The starting design is a 66-residue minibinder that lays its loops and two of its helices against a bacterial histidine phosphatase family protein.

Target sequence: MKKLLVMRHGKSDWSQQADDFDRPLNKRGRGDLPHVARMLGAVESGLPDLVISSSSQRARETATGVVQALGSHLDILFQDSLYLAGVGAIRQALGGAGKDVDSVLLIGHNPGLEEWIAHLCGARVRLPTAAVAHLLLAVDAWSEVGDDCGQLQWLVIPRLIKAIGLP

Starting binder: QTLYEFLMQRDPDMNPELARARAEYFEQNPERANGDGDDDGDGGLPFDPNDEDMIALARLYLEQQQ

Predicted complex (target, then binder):
């Protein structure tokens, strides 16, 4: 059984002229990350063993911000192939994770992340920026991850986390 | 090449009905390729029309048409 956390990057900044790959988080996007990290620390299945992230600026800032707020020493694997990736590239990135990795936090982009969740468990969801979905995958190795291998356990959006006011 | 074809070539596993709906939306609202995204949406659509990443894909498509 493998645990997957799927997170969309935080809200990004459109106010500056930059290539999309280099577009950073805005104030809301940076501000959401401590709340997401606090939620991850509070739930039983919320702490990953490994972070795999798109290498785009907004995803990098999301990944580093969450890891820093968790206060743990987590490896982050940045992969260019996850930038605006479809299902095939996502599967390939996850399939490369070691067999001894039990839990992955995947940080990336829509629409590929929403399609990926649908492929894993059949659920059609909306995954807004900084939202996190948790799936349990009925596989023994990440290379086995594919269609209909998972069950969606929960999906939380940052607006809900902030409204509840986790301590 | 149409936006629909661009999306399907980039992600052959995308739901084709959603790909078509996304492509039609941006064809009818081309100014959205230059705007900021917001996850509030317009409601009633099966996708978020203000999705930042979809806006980024629409920008990449338009750059290829030049």
């Amino acid at each position: 059984m493998k645990k997957l956390l799927v997170m969309r990057h935080g809200k990004s900044d459109w106010s500056q002229q930059a290539d999309d790959f280099d577009r950073p988080l805005n104030k809301r996007g940076r501000g959401d990350l401590p709340h997401v990290a606090r939620m991850l620390g509070a739930v039983e299945s919320g702490l990953p063993d490994l972070v795999i992230s798109s290498s785009s600026q907004r995803a990098r800032e999301t990944a580093t911000g969450v890891v820093q707020a968790l206060g743990s020493h987590l490896d982050i694997l940045f992969q260019d192939s996850l930038y605006l990736a479809g299902v095939g590239a996502i599967r390939q990135a996850l399939g490369g994770a070691g067999k001894d990795v039990d839990s992955v936090l995947l940080i990336g982009h829509n629409p590929g992340l929403e399609e990926w969740i649908a492929h894993l468990c059949g659920a059609r969801v909306r995954l807004p920026t900084a939202a996190v979905a948790h799936l349990l995958l009925a596989v023994d190795a990440w290379s086995e991850v594919g269609d209909d291998c998972g069950q969606l356990q929960w999906l939380v959006i940052p607006r809900l986390i902030k409204a509840i006011g986790l301590p | 090449q149409t936006l629909y074809e661009f999306l399907m070539q980039r992600d052959p596993d995308m739901n084709p009905e959603l790909a078509r709906a996304r492509a039609e939306y941006f064809e009818q609202n081309p100014e959205r390729a230059n705007g900021d995204g917001d996850d509030d949406g317009d409601g009633g659509l099966p996708f978020d029309p203000n999705d930042e990443d979809m806006i980024a894909l629409a920008r990449l498509y338009l750059e290829q048409q030049q």

The binder's Asp51, Glu52 and Asp53 reach into a basic pocket formed by the target's Arg8, Lys11, Arg23 and Arg58. Binder Ile55 and Arg59 rest on target Trp14, while the stretch from binder Asp11 to Arg22 crosses target Val87, Pro111, Glu115 and Arg124. All structures and effects described here are computed predictions, and real binding may differ. Each mutant is compared with the parent sequence, meaning the best design so far.

What follows from D11N, D39A and D48L? Binder Asp11 touches target Gly86 and hydrogen-bonds to the Val87 backbone, Asp39 grazes the target around Lys11 and Arg28, and Asp48 leans on target Arg126.

Predicted affinity is lower, and the parent sequence stays. The mutant cannot be placed reliably on the target. Removing three negative charges may weaken attraction to a largely basic site, but no single substitution can be blamed.

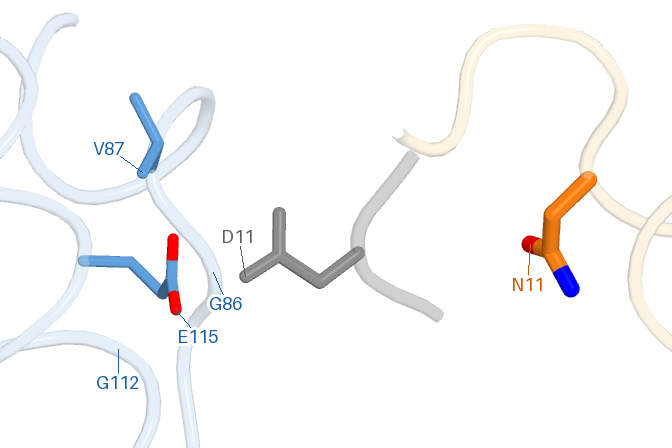
D11N, overlaid on the earlier pose near target Gly86, Val87, Gly112 and Glu115, with the old side chain gray, the new one orange and target residues blue. Only one of the repeated predictions is pictured each time, with dashes for its possible hydrogen bonds; the text counts only contacts that most of the models share.

How does E52D fare? Binder Glu52, in the third helix, forms salt bridges with target Lys11 and Arg23, hydrogen-bonds to Ser12 and touches Trp14.

The mutant has lower predicted affinity and no dependable pose. Aspartate keeps the charge but is one carbon shorter, so reach probably matters in this pocket.

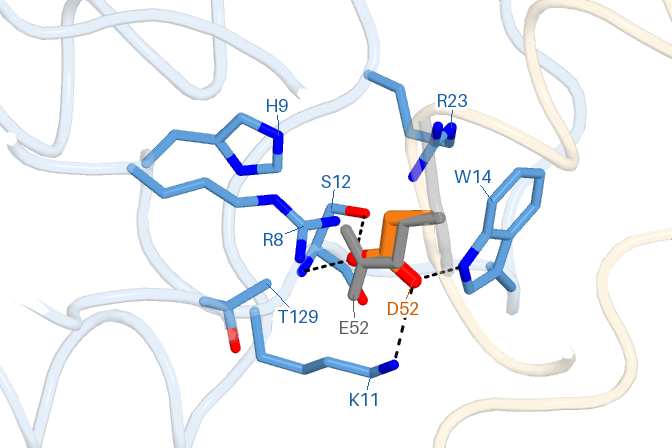
E52D among target Arg8, Lys11, Ser12, Trp14 and Arg23.

What about R22W, D36F and E52P together? Binder Arg22 touches target Pro111 and pairs with Glu114, binder Asp36 brushes target Trp14, and Glu52 makes the pocket contacts just described.

Predicted affinity is lower, with the binding arrangement uncertain. Proline cannot supply glutamate's salt bridges, a plausible cost, though either new aromatic residue could also contribute.

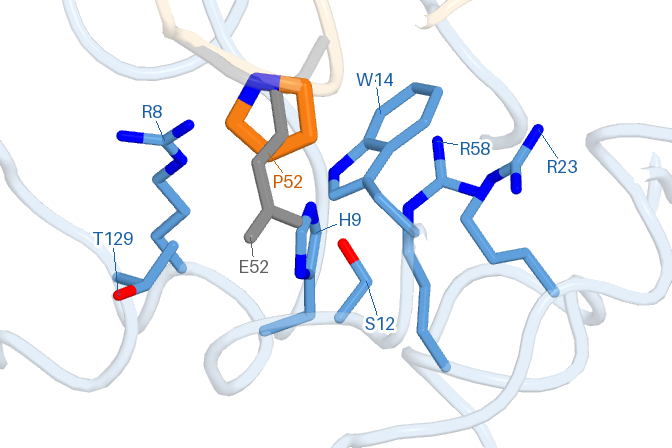
E52P near target Arg8, Ser12, Trp14, Arg23 and Arg58.

What does D13E do? Binder Asp13 sits in a loop against target Val87 and His119, with a backbone hydrogen bond to the latter.

Predicted affinity is higher, and D13E enters the parent sequence. Glu13 keeps those contacts and adds a salt bridge to target Arg91, apparently because the longer side chain brings its charge within reach.

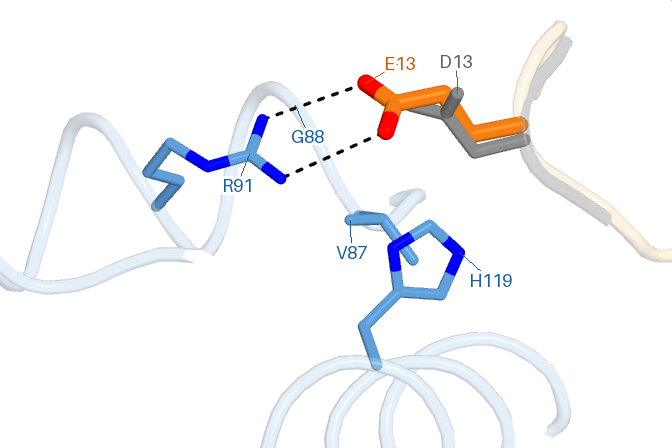
D13E beside target Val87, Gly88, Arg91 and His119.

How does the design respond to L18Q, where Leu18 in the binder's second helix lies against target Arg124?

Its predicted affinity is lower, so leucine stays. No reliable pose emerges, leaving no contacts to explain the result.

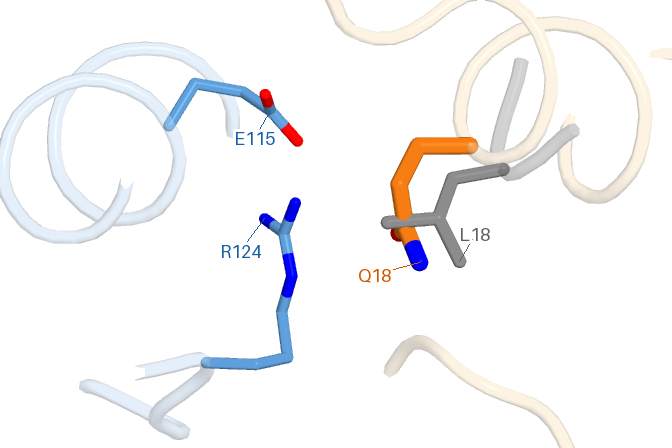
L18Q beside target Glu115 and Arg124.

What comes of G37P, D39E and G43S in the binder's long loop? The Gly37 backbone hydrogen-bonds to target Lys11, Asp39 now pairs with target Lys11 and Arg28 and contacts Pro128 and Thr129, and Gly43 has no lasting partner.

The combination has higher predicted affinity, and all three are kept. Pro37 rests on target Trp14, while Glu39 and Ser43 make no consistent contact. Proline may help by stiffening the loop, but its effect is not isolated. The contacts explain the gain poorly, since position 39 loses its salt bridges and binder Glu52 loses its own to target Arg23.

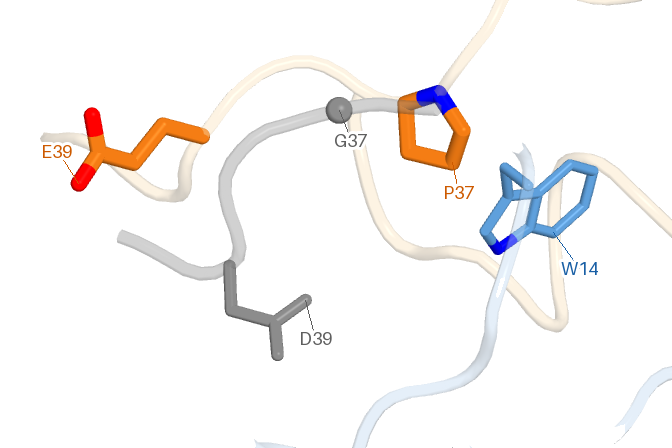
D39E and G37P with target Trp14, the old binder overlaid on the new pose.

What does L18Q do in this new parent sequence, where binder Leu18 still touches target Arg124?

Again predicted affinity is lower. Gln18 keeps the contact, and binder Arg22 and Glu52 regain salt bridges, while binder Glu13 stops packing against target His119. These mixed changes offer no clear cause.

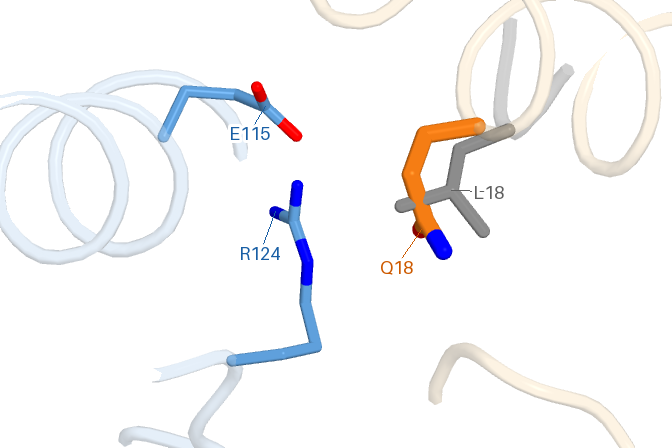
L18Q with target Glu115 and Arg124.

What is the effect of E13Y, G41W and D51L? Binder Glu13 pairs with target Arg91, Gly41 skims target Arg126, and Asp51 bonds to target Arg8 and Asn110, close to the like-charged Glu114.

Predicted affinity is much lower, and the mutant has no trustworthy placement. Neither tyrosine nor leucine can form the salt bridge of the acid it replaces, which may account for the loss, though the bulky tryptophan could share responsibility.

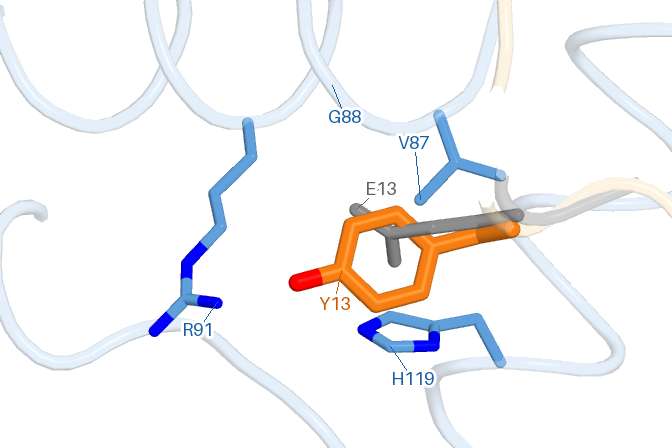
E13Y near target Val87, Gly88, Arg91 and His119.

What happens with N15R, given that binder Asn15 hydrogen-bonds through its backbone to target Glu115?

The substitution lowers predicted affinity. Arg15 keeps that bond and adds a salt bridge to Glu115, but it also presses against target Arg124, which loses its contact with binder Leu18. Repulsion between the arginines probably outweighs the new pairing.

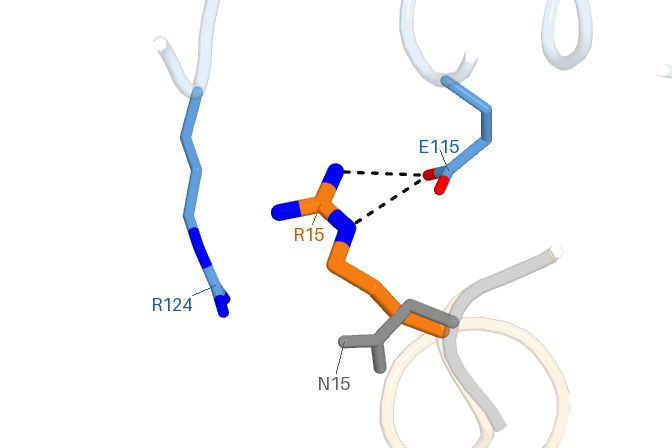
N15R with target Glu115 and Arg124.

How do D11S, P37V and L57T fare? Binder Asp11 bonds to the target's Val87 backbone, Pro37 rests on target Trp14, and Leu57 in the third helix covers target Leu84 and Pro111.

A large drop in predicted affinity follows, with no pose secure enough to inspect. Threonine is smaller and more polar than leucine and may suit that hydrophobic patch poorly, but the three effects cannot be separated.

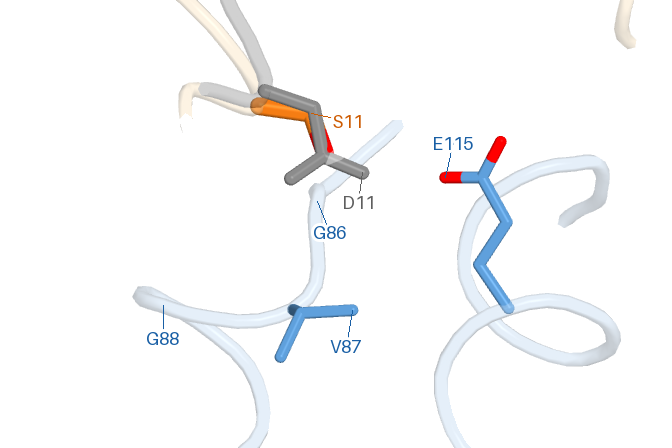
D11S near target Gly86, Val87, Gly88 and Glu115.

What results from Q1M, N15D and L18Q? Binder Gln1 has no regular contact, the Asn15 backbone bonds to target Glu115, and Leu18 touches target Arg124.

Predicted affinity is higher, and all three join the parent sequence. Asp15 retains the backbone bond and gains a salt bridge to Arg124, which Gln18 also touches, while Met1 stays free. Binder Arg22 trades contact with target Pro111 for a bridge to Glu114. Since L18Q alone was unfavorable, as was a positive charge at 15, Asp15 is a plausible contributor, although no mutant tests it alone.

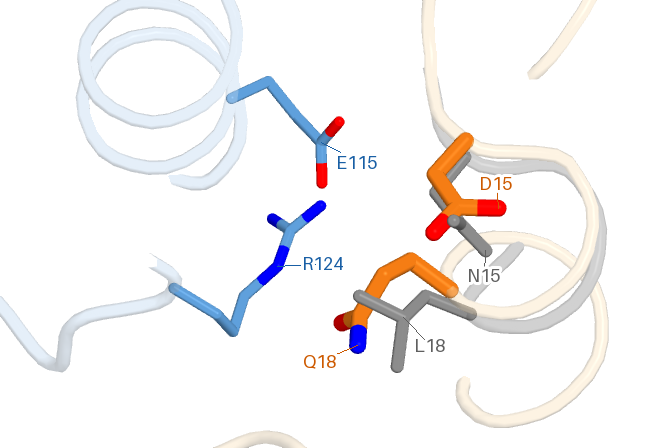
N15D and L18Q beside target Glu115 and Arg124.

What do D11V, D15G and R59E bring? Binder Asp11 bonds to the target's Val87 backbone, Asp15 holds target Glu115 and Arg124, and Arg59 lies on target Trp14 near Arg23.

This mutant's predicted affinity is far lower. Val11 touches target Gly86 and Pro111 without the hydrogen bond, Gly15 loses its contacts, and binder Glu13 parts from target Arg91. Glu59 does pair with target Arg23, but that seems too little to offset the disturbed loop.

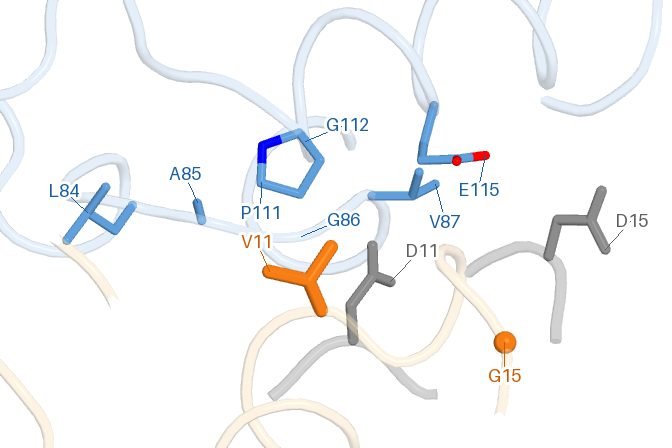
D11V and D15G near target Gly86, Val87, Pro111 and Glu115.

How does the pair P37D and D42Y compare? Binder Pro37 touches target Trp14 and makes a backbone bond to Lys11, whereas binder Asp42 has no stable partner.

Predicted affinity is higher, and both are carried forward. Asp37 forms a salt bridge with target Lys11, lies against Pro128 and hydrogen-bonds to both the side chain and backbone of Thr129. Binder Gly35 and Asp38 gain backbone bonds to target Lys11 and Arg126, respectively. Tyr42 makes no persistent contact, suggesting that the benefit lies in anchoring the loop around position 37.

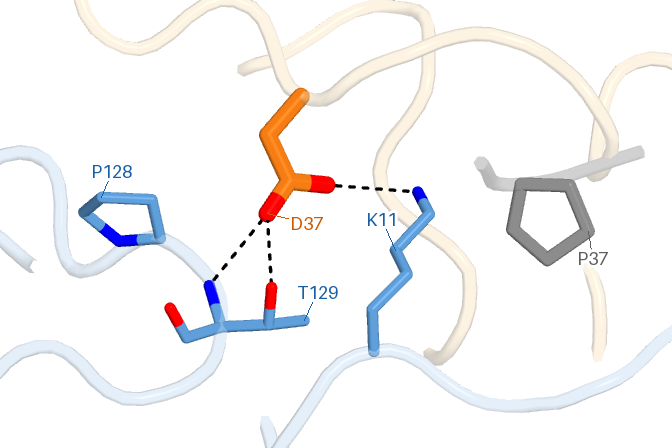
P37D with target Lys11, Pro128 and Thr129, the old binder overlaid on the new pose.

What happens with E13D, D15N and A33I? Binder Glu13 and Asp15 pair with target Arg91 and Arg124, respectively, and binder Ala33 touches target Trp14.

Predicted affinity falls sharply. Both salt bridges disappear, Ile33 leaves Trp14, and binder Asp37 loses part of its hold on target Pro128 and Thr129. This fits the earlier preference for glutamate at 13, although the other substitutions may add to the cost.

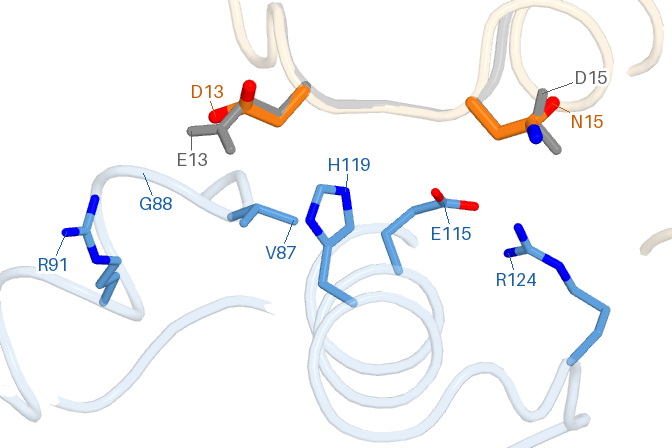
E13D and D15N near target Val87, Arg91, Glu115, His119 and Arg124.

Where do R22E, D36T and L60V lead? Binder Arg22 meets target Pro111 and Glu114, Asp36 now pairs with target Arg28, and Leu60 lightly contacts target Tyr83 and Leu84.

They give much lower predicted affinity. Glu22 disengages, possibly repelled by Glu114. Thr36 swaps the salt bridge for a backbone bond to target Trp14, and Val60 touches target Asp20. Binder Asp11 also loses its bond to target Val87, so the harm may be spread across the interface.

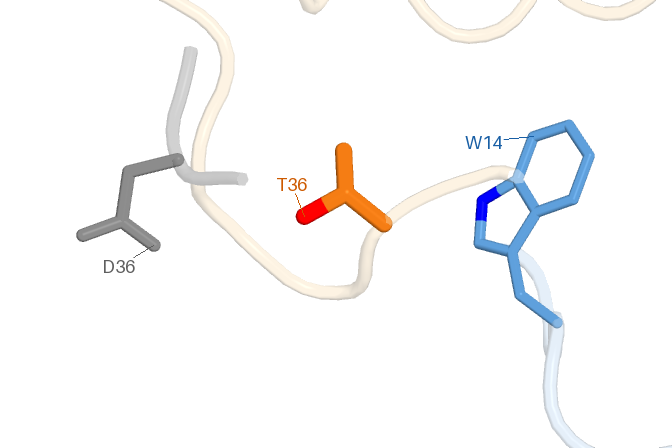
D36T with target Trp14, the old binder overlaid on the new pose.

What do D37T and E52T do? Binder Asp37 engages target Lys11, Pro128 and Thr129, while Glu52 bonds to target Lys11, Ser12 and Arg23.

Predicted affinity is far lower. Thr37 makes only a backbone bond to Lys11, and Thr52 hydrogen-bonds to target Arg8 and touches Trp14. Short, neutral side chains appear to be poor replacements for acids on this basic surface.

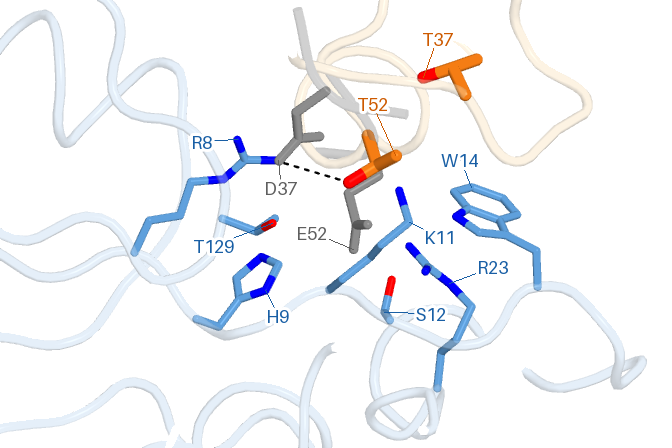
E52T and D37T among target Arg8, Lys11, Ser12, Trp14, Arg23 and Thr129.

What is the effect of D37P alone, which replaces the binder's link to target Lys11, Pro128 and Thr129 while leaving binder Tyr42 in place?

The reversal has lower predicted affinity. Pro37 returns to target Trp14, and binder Gly35 and Asp38 lose their backbone bonds. This isolates a benefit from aspartate at 37, probably through securing the loop.

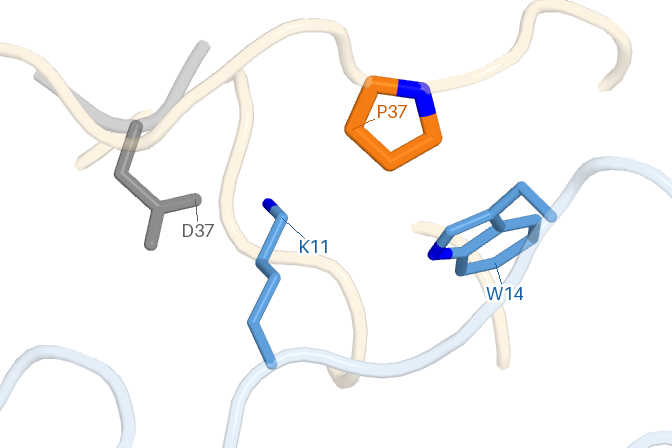
D37P with target Lys11 and Trp14, the old binder overlaid on the new pose.

How do D11Y and D38A fare? Binder Asp11 sits on target Gly86 and Val87, bonding to the latter's backbone, and Asp38 holds target Arg126 by a salt bridge and a backbone bond.

Predicted affinity drops a long way. Tyr11 bonds to the target's Leu84 backbone and spreads over Ala85, Gly86, Pro111 and Gly112, while the Ala38 backbone bonds to target Lys11. Binder Glu13 loses target Arg91 and His119. The large ring may displace its own loop, and losing the Arg126 pairing could matter too.

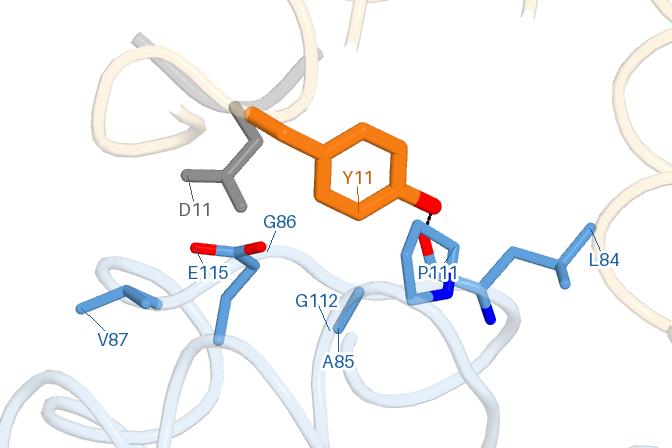
D11Y near target Leu84, Ala85, Gly86, Val87, Pro111 and Gly112.

What comes of R10L and D36Q? Arg10, in the binder's first helix, hydrogen-bonds to the target's Leu84 backbone, and binder Asp36 pairs with target Arg28.

The mutant has much lower predicted affinity. Leu10 only grazes target Leu84 and Gly86, Gln36 finds no lasting partner, and binder Gly35 and Asp37 lose contacts. Either missing polar link could be responsible.

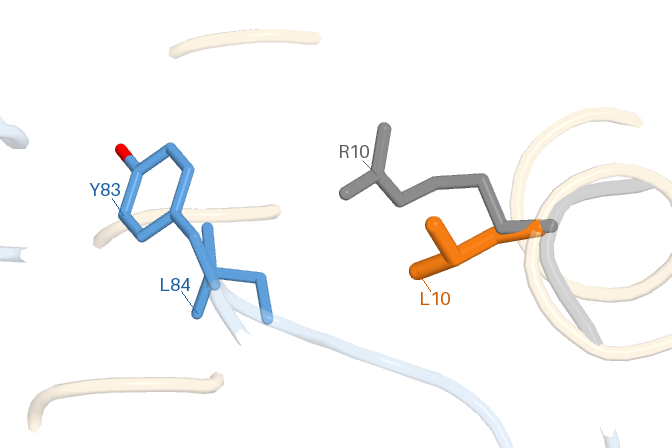
R10L beside target Tyr83 and Leu84.

The best design overall carries Q1M, D13E, N15D, L18Q, G37D, D39E, D42Y and G43S relative to the start. Its predicted affinity is far higher than the starting design's, and its interface is modelled with confidence.

Final binder: MTLYEFLMQRDPEMDPEQARARAEYFEQNPERANGDDDEDGYSGLPFDPNDEDMIALARLYLEQQQ

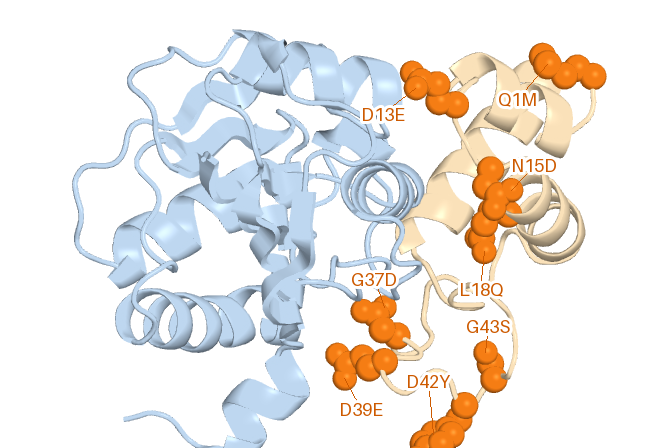
The whole final complex, with the target pale blue, the binder pale orange and side chains that differ from the start as orange spheres.

Against this target, the predictions favor acids placed to reach particular basic residues. Binder Asp51, Glu52 and Asp53 fill the pocket around target Arg8, Lys11, Arg23 and Arg58, with glutamate preferred at 52, although the role of Asp53 rests on contacts alone. Single substitutions also support glutamate at 13, facing target Arg91, and aspartate at 37, facing target Lys11 and Thr129. Combined substitutions suggest, less firmly, aspartates at 15, 36 and 38 for target Arg124, Arg28 and Arg126.

Around these charges, the favored designs keep binder Arg10 and Asp11 for hydrogen bonds to the target backbone, and Arg22 opposite target Glu114. Hydrophobic binder residues complete the modelled interface, with Met14, Met54 and Leu57 on target Pro111 and Ile55 on target Trp14. The predictions argue against shortening or neutralizing the key acids, putting a positive charge beside target Arg124, or making L18Q on its own. A new contact is a poor guide unless the surrounding ones survive with it.